# Substitutions in an antibody Fv directed at a Streptomyces Ig domain

A protein surface that mixes opposite charges with small polar and nonpolar groups is a demanding one to bind. Each group buried there gives up its water and needs a suitable partner in return. The site considered here, on an Ig domain-containing protein from Streptomyces, set arginines and acidic residues among serine, threonine, alanine and proline, on strands and neighboring loops. All structures and outcomes described here were computed, and no affinity was measured.

Target sequence: QQARFRGLKTNWHLSAVEPGKRWSLQELDADGKPVGAPQAVVAPTPELDAGPLPAAAKGALYEATVKTNTTATTRYAVTSGTLPAGLVLNADTGGIVGTPVRTGAAPFTVTAYQSSGQPTARRDYVIEVGGH

Starting Fv, heavy and light variable domains: VH: EVKLVESGEGLVKPGGSLKLSCAASGFTFSEYSMSWVRQTPEKRLDWVAYILDSGSKTYYADTVKGRFTISRDNARNTLYLQMSSLKSEDTAMYYCTRRGYYLPGGALDVWGTGTTVTVSS VL: DIVMTQSQKFMSTSVGDRVSVTCKASQNINNHLAWYQQKSGQSPKVVIYSASNRYSGVPDRFTGSGSGTDFTLTISNVQSEDLAEYFCHQNDLLPWTFGGGTKLEIK

This is the structural model for those sequences.
């Protein structure tokens, strides 16, 4: 796929194009002629951060965030398993906050959605809750 | 068709090693966390190991911790279980299992065909 | 560890009957309970997840109920193909644990 644009600098947001597709970006001058070589870019495929979440401690305030690599995400949800008791997911931000009340390691799944309501990414996590 | 097929069965002596493989097909393997579950000759089901979809974390039953290693190759759609320091109580049918997502209370929604490990003198 | 107890090891029934298989957890696991069916010579297959939800393709004569610590799998209008061993499984906390199984025999 190819996109052509006019201008010297661009704050182009690749999230506005079809994600995961390879693009050739060709800058044009005022007369519509190519300026320089086309630049190859790939719009990112929506993904949730794969890094492990920090461990928690029973009775201590916990904060972590799950986020996608795109600004198109409008909502996050736990769609399998459950968060440790005492923690909640902020559906708008992906923030996980609270004070866990039980030790243990419970697997769960987060799904990210875009404005159409379509799920775009999901990832499995575990938050390990230890004692003090 | 969603399928999991284990291989690597063997008869080994105590203290020996064996590597199990599980070939996945019919679904996007990298999107699912995976587990090994074994069934003893007495038909008891024991969870063995769990690995996140990304491969970033692994978890083990206490009875195998330090002796077994779960790993995955998402490019090859394959789950592995490296077993060492095997004991007679490790004798079982080993199942590769998939943790379903969109199942709020959770479940292992796909089980492989199983592969037999026998540990005896 | 969470202990899962299926107090009946064997149950005998007839085609057309209603049978209930019970499972008790040693602590509250909310609805994080699955039921698996294993026919002779086959690997287990999930029939119920989230304590009460039928997995895709499972006949509606299979019903799961309960929450917390006491769970039941009910098979109405038992068919000959329901001859199997049934296991409950808690997936609330690692280590995941299974009940000891209940073998259903058809007269």

Residues are numbered sequentially along each chain, without an antibody numbering scheme. Each variant was built on, and compared with, the best design to that point, called the baseline.

## Light His32 to Asn

Light His32, in CDR-L1, packed against target Thr82. With Asn in its place, the binder was predicted to outperform the baseline.

Asn32 hydrogen-bonded to Thr82, and heavy Gly106 gained a backbone hydrogen bond to target Ser80, although some CDR-H2 contacts were lost. The small amide probably suited the threonine hydroxyl better than the ring had. This variant became the baseline.

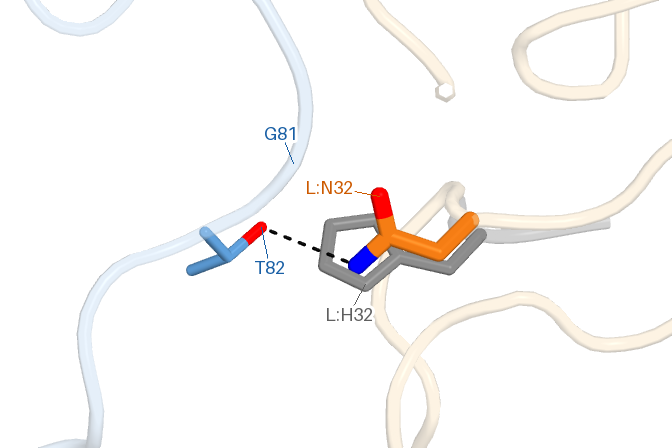
Light His32 to Asn beside target Gly81 and Thr82, with the old side chain gray, the new one orange and target residues blue. Here and below, any dashes link polar atoms that lie close in one sampled model; only those that persist from model to model count as bonds in the text.

## Light Asp92 to Leu

Light Asp92, in CDR-L3, formed a salt bridge with target Arg102. In predicted binding, the Leu variant tied with the baseline.

Leu92 packed on target Thr82, and heavy Tyr50 regained contact with target Pro107. The added packing may have offset the lost charge pair. Asp92 was retained.

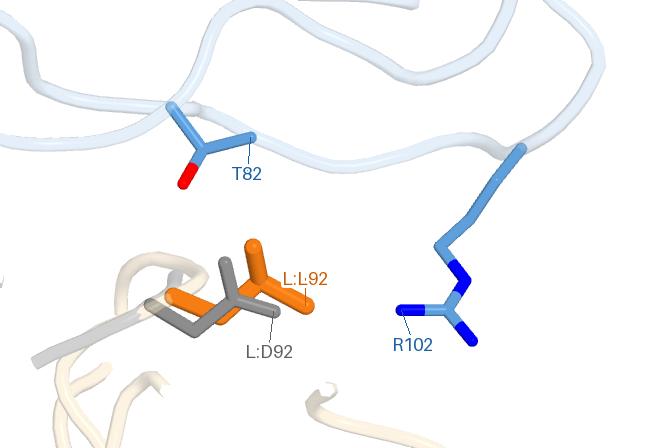
Light Asp92 to Leu, with target Thr82 and Arg102.

## Heavy Lys57 to His

Heavy Lys57, in CDR-H2, made a salt bridge with target Glu128. Substituting His gave what was likely a far poorer binder than the baseline.

The complex could not be modelled reliably. Histidine is shorter than lysine and mostly uncharged at neutral pH, so it probably could not sustain the pairing. Lys57 stayed.

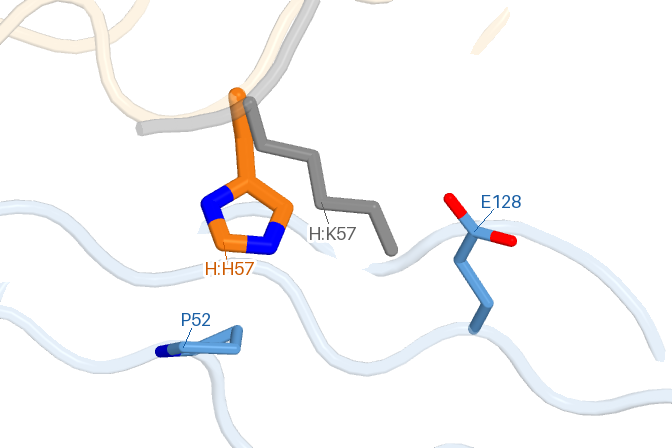
Heavy Lys57 to His, with target Pro52 and Glu128.

## Heavy Arg99 to Trp

Heavy Arg99, in CDR-H3, hydrogen-bonded to target Ser80 and Thr109 and formed a salt bridge with target Asp124. In silico, Trp here lowered affinity sharply.

No dependable pose emerged. A guanidinium group offers a positive charge and hydrogen-bond donors in several directions, which a bulky, neutral indole presumably could not replace. Arg99 was kept.

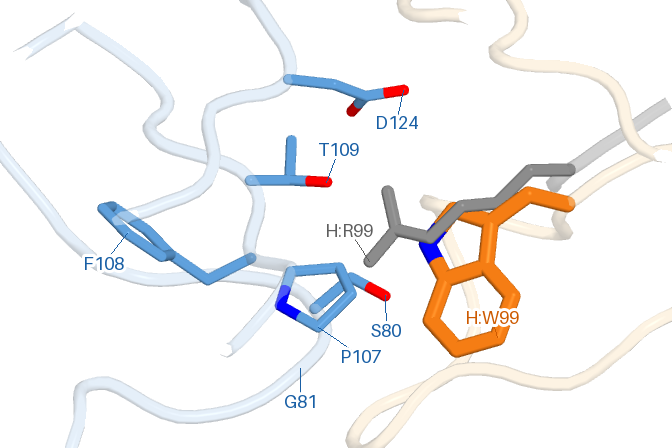
Heavy Arg99 to Trp, with target Ser80, Gly81, Pro107, Phe108, Thr109 and Asp124.

## Heavy Leu52 to Tyr

Heavy Leu52, in CDR-H2, lay against target Asp124 and Tyr125. With Tyr at this position, predicted affinity fell steeply.

The placement of the binder became uncertain. The longer, rigid ring may have been too large for the space against the target strand. The baseline kept Leu52.

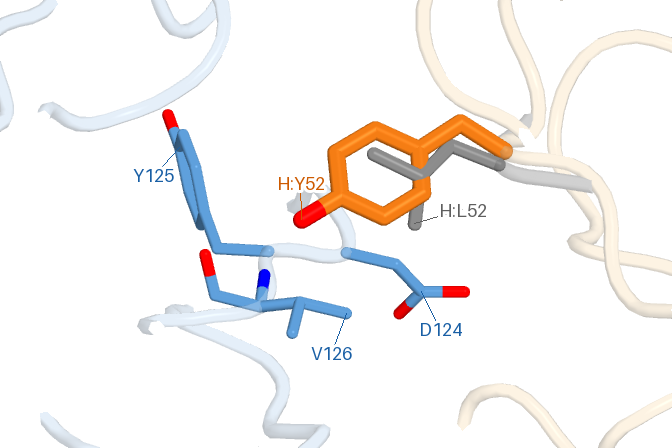
Heavy Leu52 to Tyr, laid onto the baseline pose, with target Asp124, Tyr125 and Val126.

## Heavy Tyr101 to His

Heavy Tyr101, in CDR-H3, packed on target Arg122 and hydrogen-bonded to it. In the His variant, interaction with the target was predicted to be favored.

His101 preserved the packing, though the hydrogen bond was not seen in this model, and heavy Tyr102 also came to pack on Arg122. The smaller ring may have let the loop settle more comfortably around the arginine. His101 was carried forward.

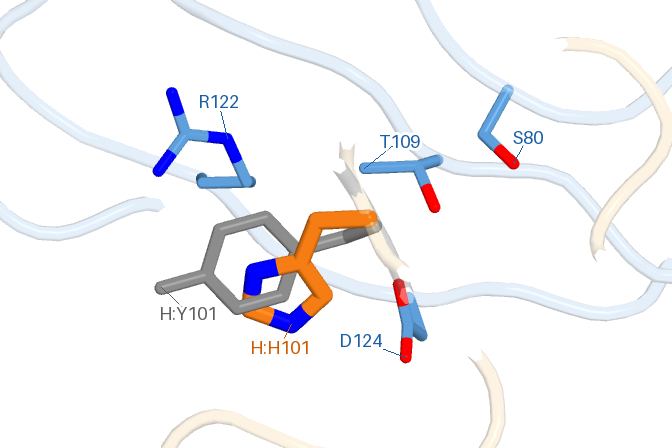
Heavy Tyr101 to His, with target Ser80, Thr109, Arg122 and Asp124.

## Heavy Tyr102 to Glu and light Asp92 to Leu

Heavy Tyr102 packed on and hydrogen-bonded to target Arg122, while light Asp92 paired with target Arg102. With Glu and Leu in their respective places, the binder was computed to surpass the baseline.

Glu102 made no persistent target contact, Leu92 packed on target Thr82, and heavy Pro104 gained a backbone hydrogen bond to target Gly81. Leu92 alone had tied on an earlier baseline, but Glu102 was never tested alone, so the gain could belong to it or to the combination. Both substitutions entered the baseline.

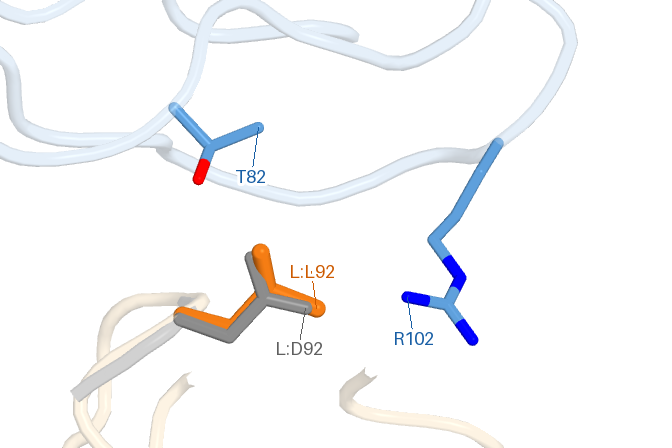
Light Asp92 to Leu in the double variant, with target Thr82 and Arg102.

## Heavy Tyr59 to Val and heavy Gly106 to Asp

Heavy Tyr59, in CDR-H2, covered target Val126 and Glu128, and the backbone of heavy Gly106, in CDR-H3, hydrogen-bonded to target Ser80. Against the Val59 and Asp106 variant, the baseline held a large advantage in predicted binding.

Neither new residue engaged the target steadily. The pose shifted, and light Asn32 and Leu92 lost hold of target Thr82. Valine may have been too short, or aspartate may have disturbed a loop that relied on glycine. The effects could not be separated, and both substitutions were dropped.

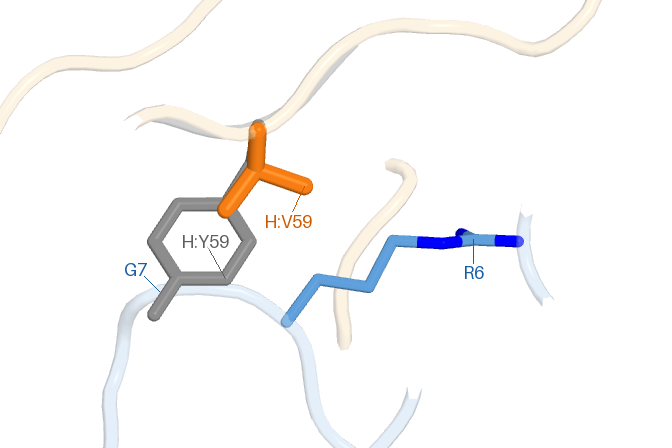
Heavy Tyr59 to Val, with the baseline binder laid onto the variant's pose and target Arg6 and Gly7 drawn.

## Light Asn30 to Gly

Light Asn30, in CDR-L1, had no lasting contact with the target. The Gly variant was likely on par with the baseline as a binder.

Gly30 made no lasting contact either, suggesting that this position contributed little to the interface. Asn30 remained.

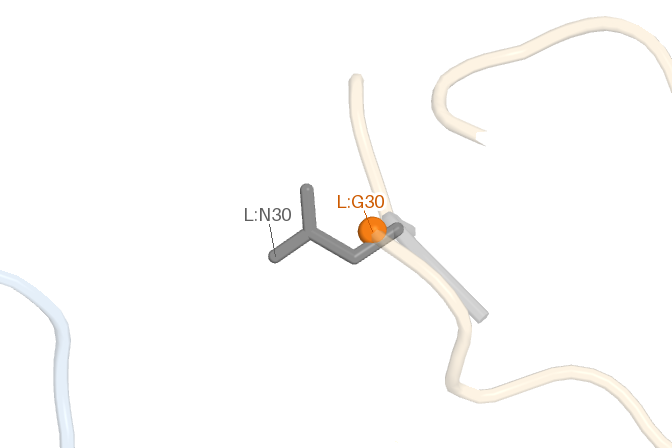
Light Asn30 to Gly, with no target residue near enough to be drawn.

## Heavy Lys57 to Tyr and heavy Tyr59 to Thr

Heavy Lys57 supplied the salt bridge to target Glu128, and heavy Tyr59 packed on target Val126 and Glu128. Together, Tyr57 and Thr59 were expected to lower affinity.

Tyr57 took over the packing and hydrogen-bonded to Glu128, while Thr59 only grazed that glutamate. Moving the ring apparently did not make up for losing both the charge and the bulk at position 59. The pair was not adopted.

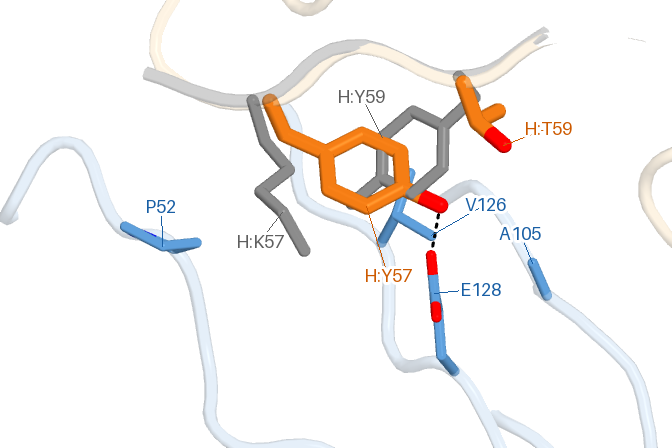
Heavy Lys57 to Tyr and Tyr59 to Thr, with target Pro52, Ala105, Val126 and Glu128.

## Light Leu93 to Ile and light Leu94 to Gln

In CDR-L3, light Leu93 packed on target Arg102, Gly104 and Ala106. Light Leu94 lay against target Ala105 and Pro107 and shared a backbone hydrogen bond with Ala105. With Ile93 and Gln94, modelled affinity dropped greatly.

No convincing complex was obtained. Branching near the backbone at position 93, or a polar amide against a nonpolar patch at position 94, could have been responsible. Both leucines stayed.

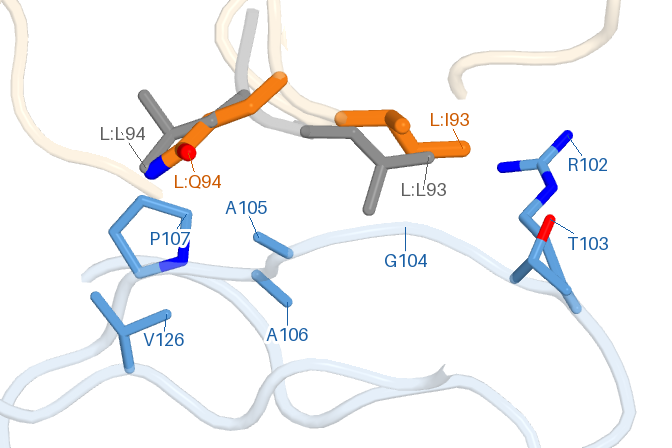
Light Leu93 to Ile and Leu94 to Gln, laid onto the baseline pose, with target Arg102 through Pro107 and Val126.

## Heavy Leu103 to Met

Heavy Leu103, in CDR-H3, hydrogen-bonded through its backbone to target Ser80. In the Met variant, interaction with the target was predicted to be essentially unaffected.

Met103 packed on target Thr79, and the backbone bond was no longer seen. One modest contact seemed to have replaced another. Leu103 was retained.

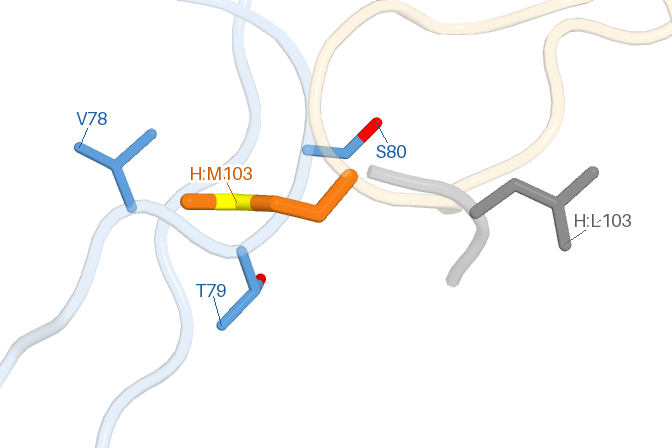
Heavy Leu103 to Met, with the baseline binder laid onto the variant's pose and target Val78, Thr79 and Ser80 drawn.

## Light Asn32 to Leu

Light Asn32 hydrogen-bonded to target Thr82. With Leu instead, the binder was predicted to fall far short of the baseline.

The model gave no trustworthy pose. Leucine resembles asparagine in shape but its side chain cannot hydrogen-bond. Since His had also supported a complex, the position probably needed polarity. Asn32 was kept.

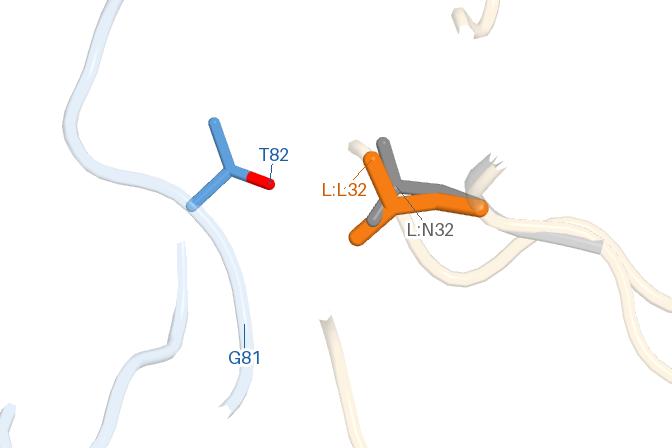
Light Asn32 to Leu, laid onto the baseline pose, with target Gly81 and Thr82.

## Heavy Tyr59 to Trp

Heavy Tyr59 rested on target Val126 and Glu128. In computed binding, the Trp variant drew level with the baseline.

Trp59 kept that packing and added a hydrogen bond to Glu128, with no evident benefit. Either aromatic ring appeared able to cover this surface. Tyr59 remained.

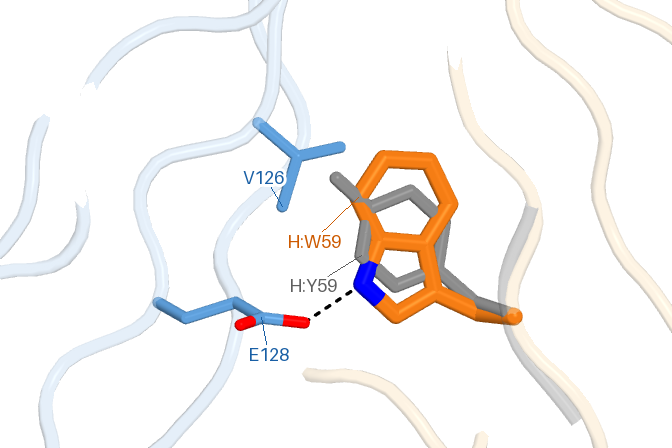
Heavy Tyr59 to Trp, with target Val126 and Glu128.

## Heavy Tyr59 to Arg and heavy Leu103 to Thr

Heavy Tyr59 packed across target Val126 and Glu128, and the heavy Leu103 backbone bonded to target Ser80. Substituting Arg and Thr, respectively, gave a likely poorer binder than the baseline.

Arg59 formed a salt bridge with Glu128 but left Val126, which heavy Leu52 now touched. Thr103 made no stable contact, and heavy Pro104 lost its bond to target Gly81. The new charge pair may not have repaid these losses, though neither substitution was tested alone. Both were discarded.

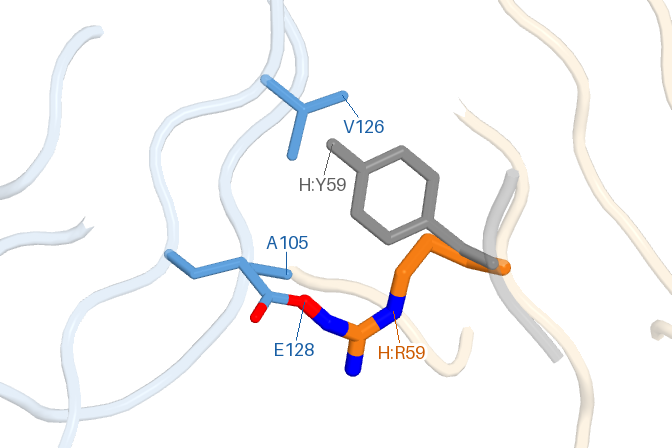
Heavy Tyr59 to Arg, with target Ala105, Val126 and Glu128.

## The resulting design and the demands of the site

The best design carried light His32 to Asn, light Asp92 to Leu, heavy Tyr101 to His and heavy Tyr102 to Glu. It was predicted to bind far better than the starting Fv, and its interface was modelled with confidence.

Final Fv: VH: EVKLVESGEGLVKPGGSLKLSCAASGFTFSEYSMSWVRQTPEKRLDWVAYILDSGSKTYYADTVKGRFTISRDNARNTLYLQMSSLKSEDTAMYYCTRRGHELPGGALDVWGTGTTVTVSS VL: DIVMTQSQKFMSTSVGDRVSVTCKASQNINNNLAWYQQKSGQSPKVVIYSASNRYSGVPDRFTGSGSGTDFTLTISNVQSEDLAEYFCHQNLLLPWTFGGGTKLEIK

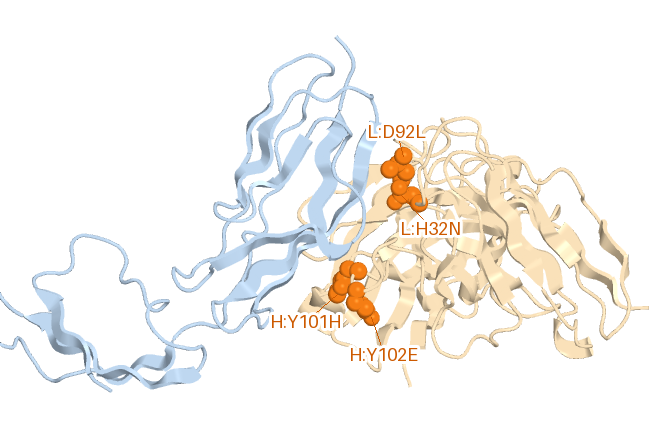
The final complex, with the target pale blue, the binder pale orange and side chains that differ from the start as orange spheres.

The predictions favored positive side chains facing the target's acids: heavy Arg99 at Asp124, where it also reached Ser80 and Thr109, and heavy Lys57 at Glu128. The target's arginines were less demanding. Heavy His101 suited Arg122, hydrogen-bonding to it in the final model, and the salt bridge to Arg102 was dispensable.

For packing, the predictions favored leucine at heavy 52, tyrosine or tryptophan at heavy 59 over target Val126, and the light Leu93 and Leu94 pair along target Gly104 to Pro107. Target Thr82 was best served by a small polar residue at light 32, while the CDR-H3 backbone bonded to target Ser80 and Gly81.

The substitutions to avoid, by these predictions, were neutral rings at heavy 57 or 99, added bulk at heavy 52 and a nonpolar side chain at light 32. Variants that removed the ring at heavy 59 or altered both leucines at light 93 and 94 were also disfavored, although each involved paired substitutions.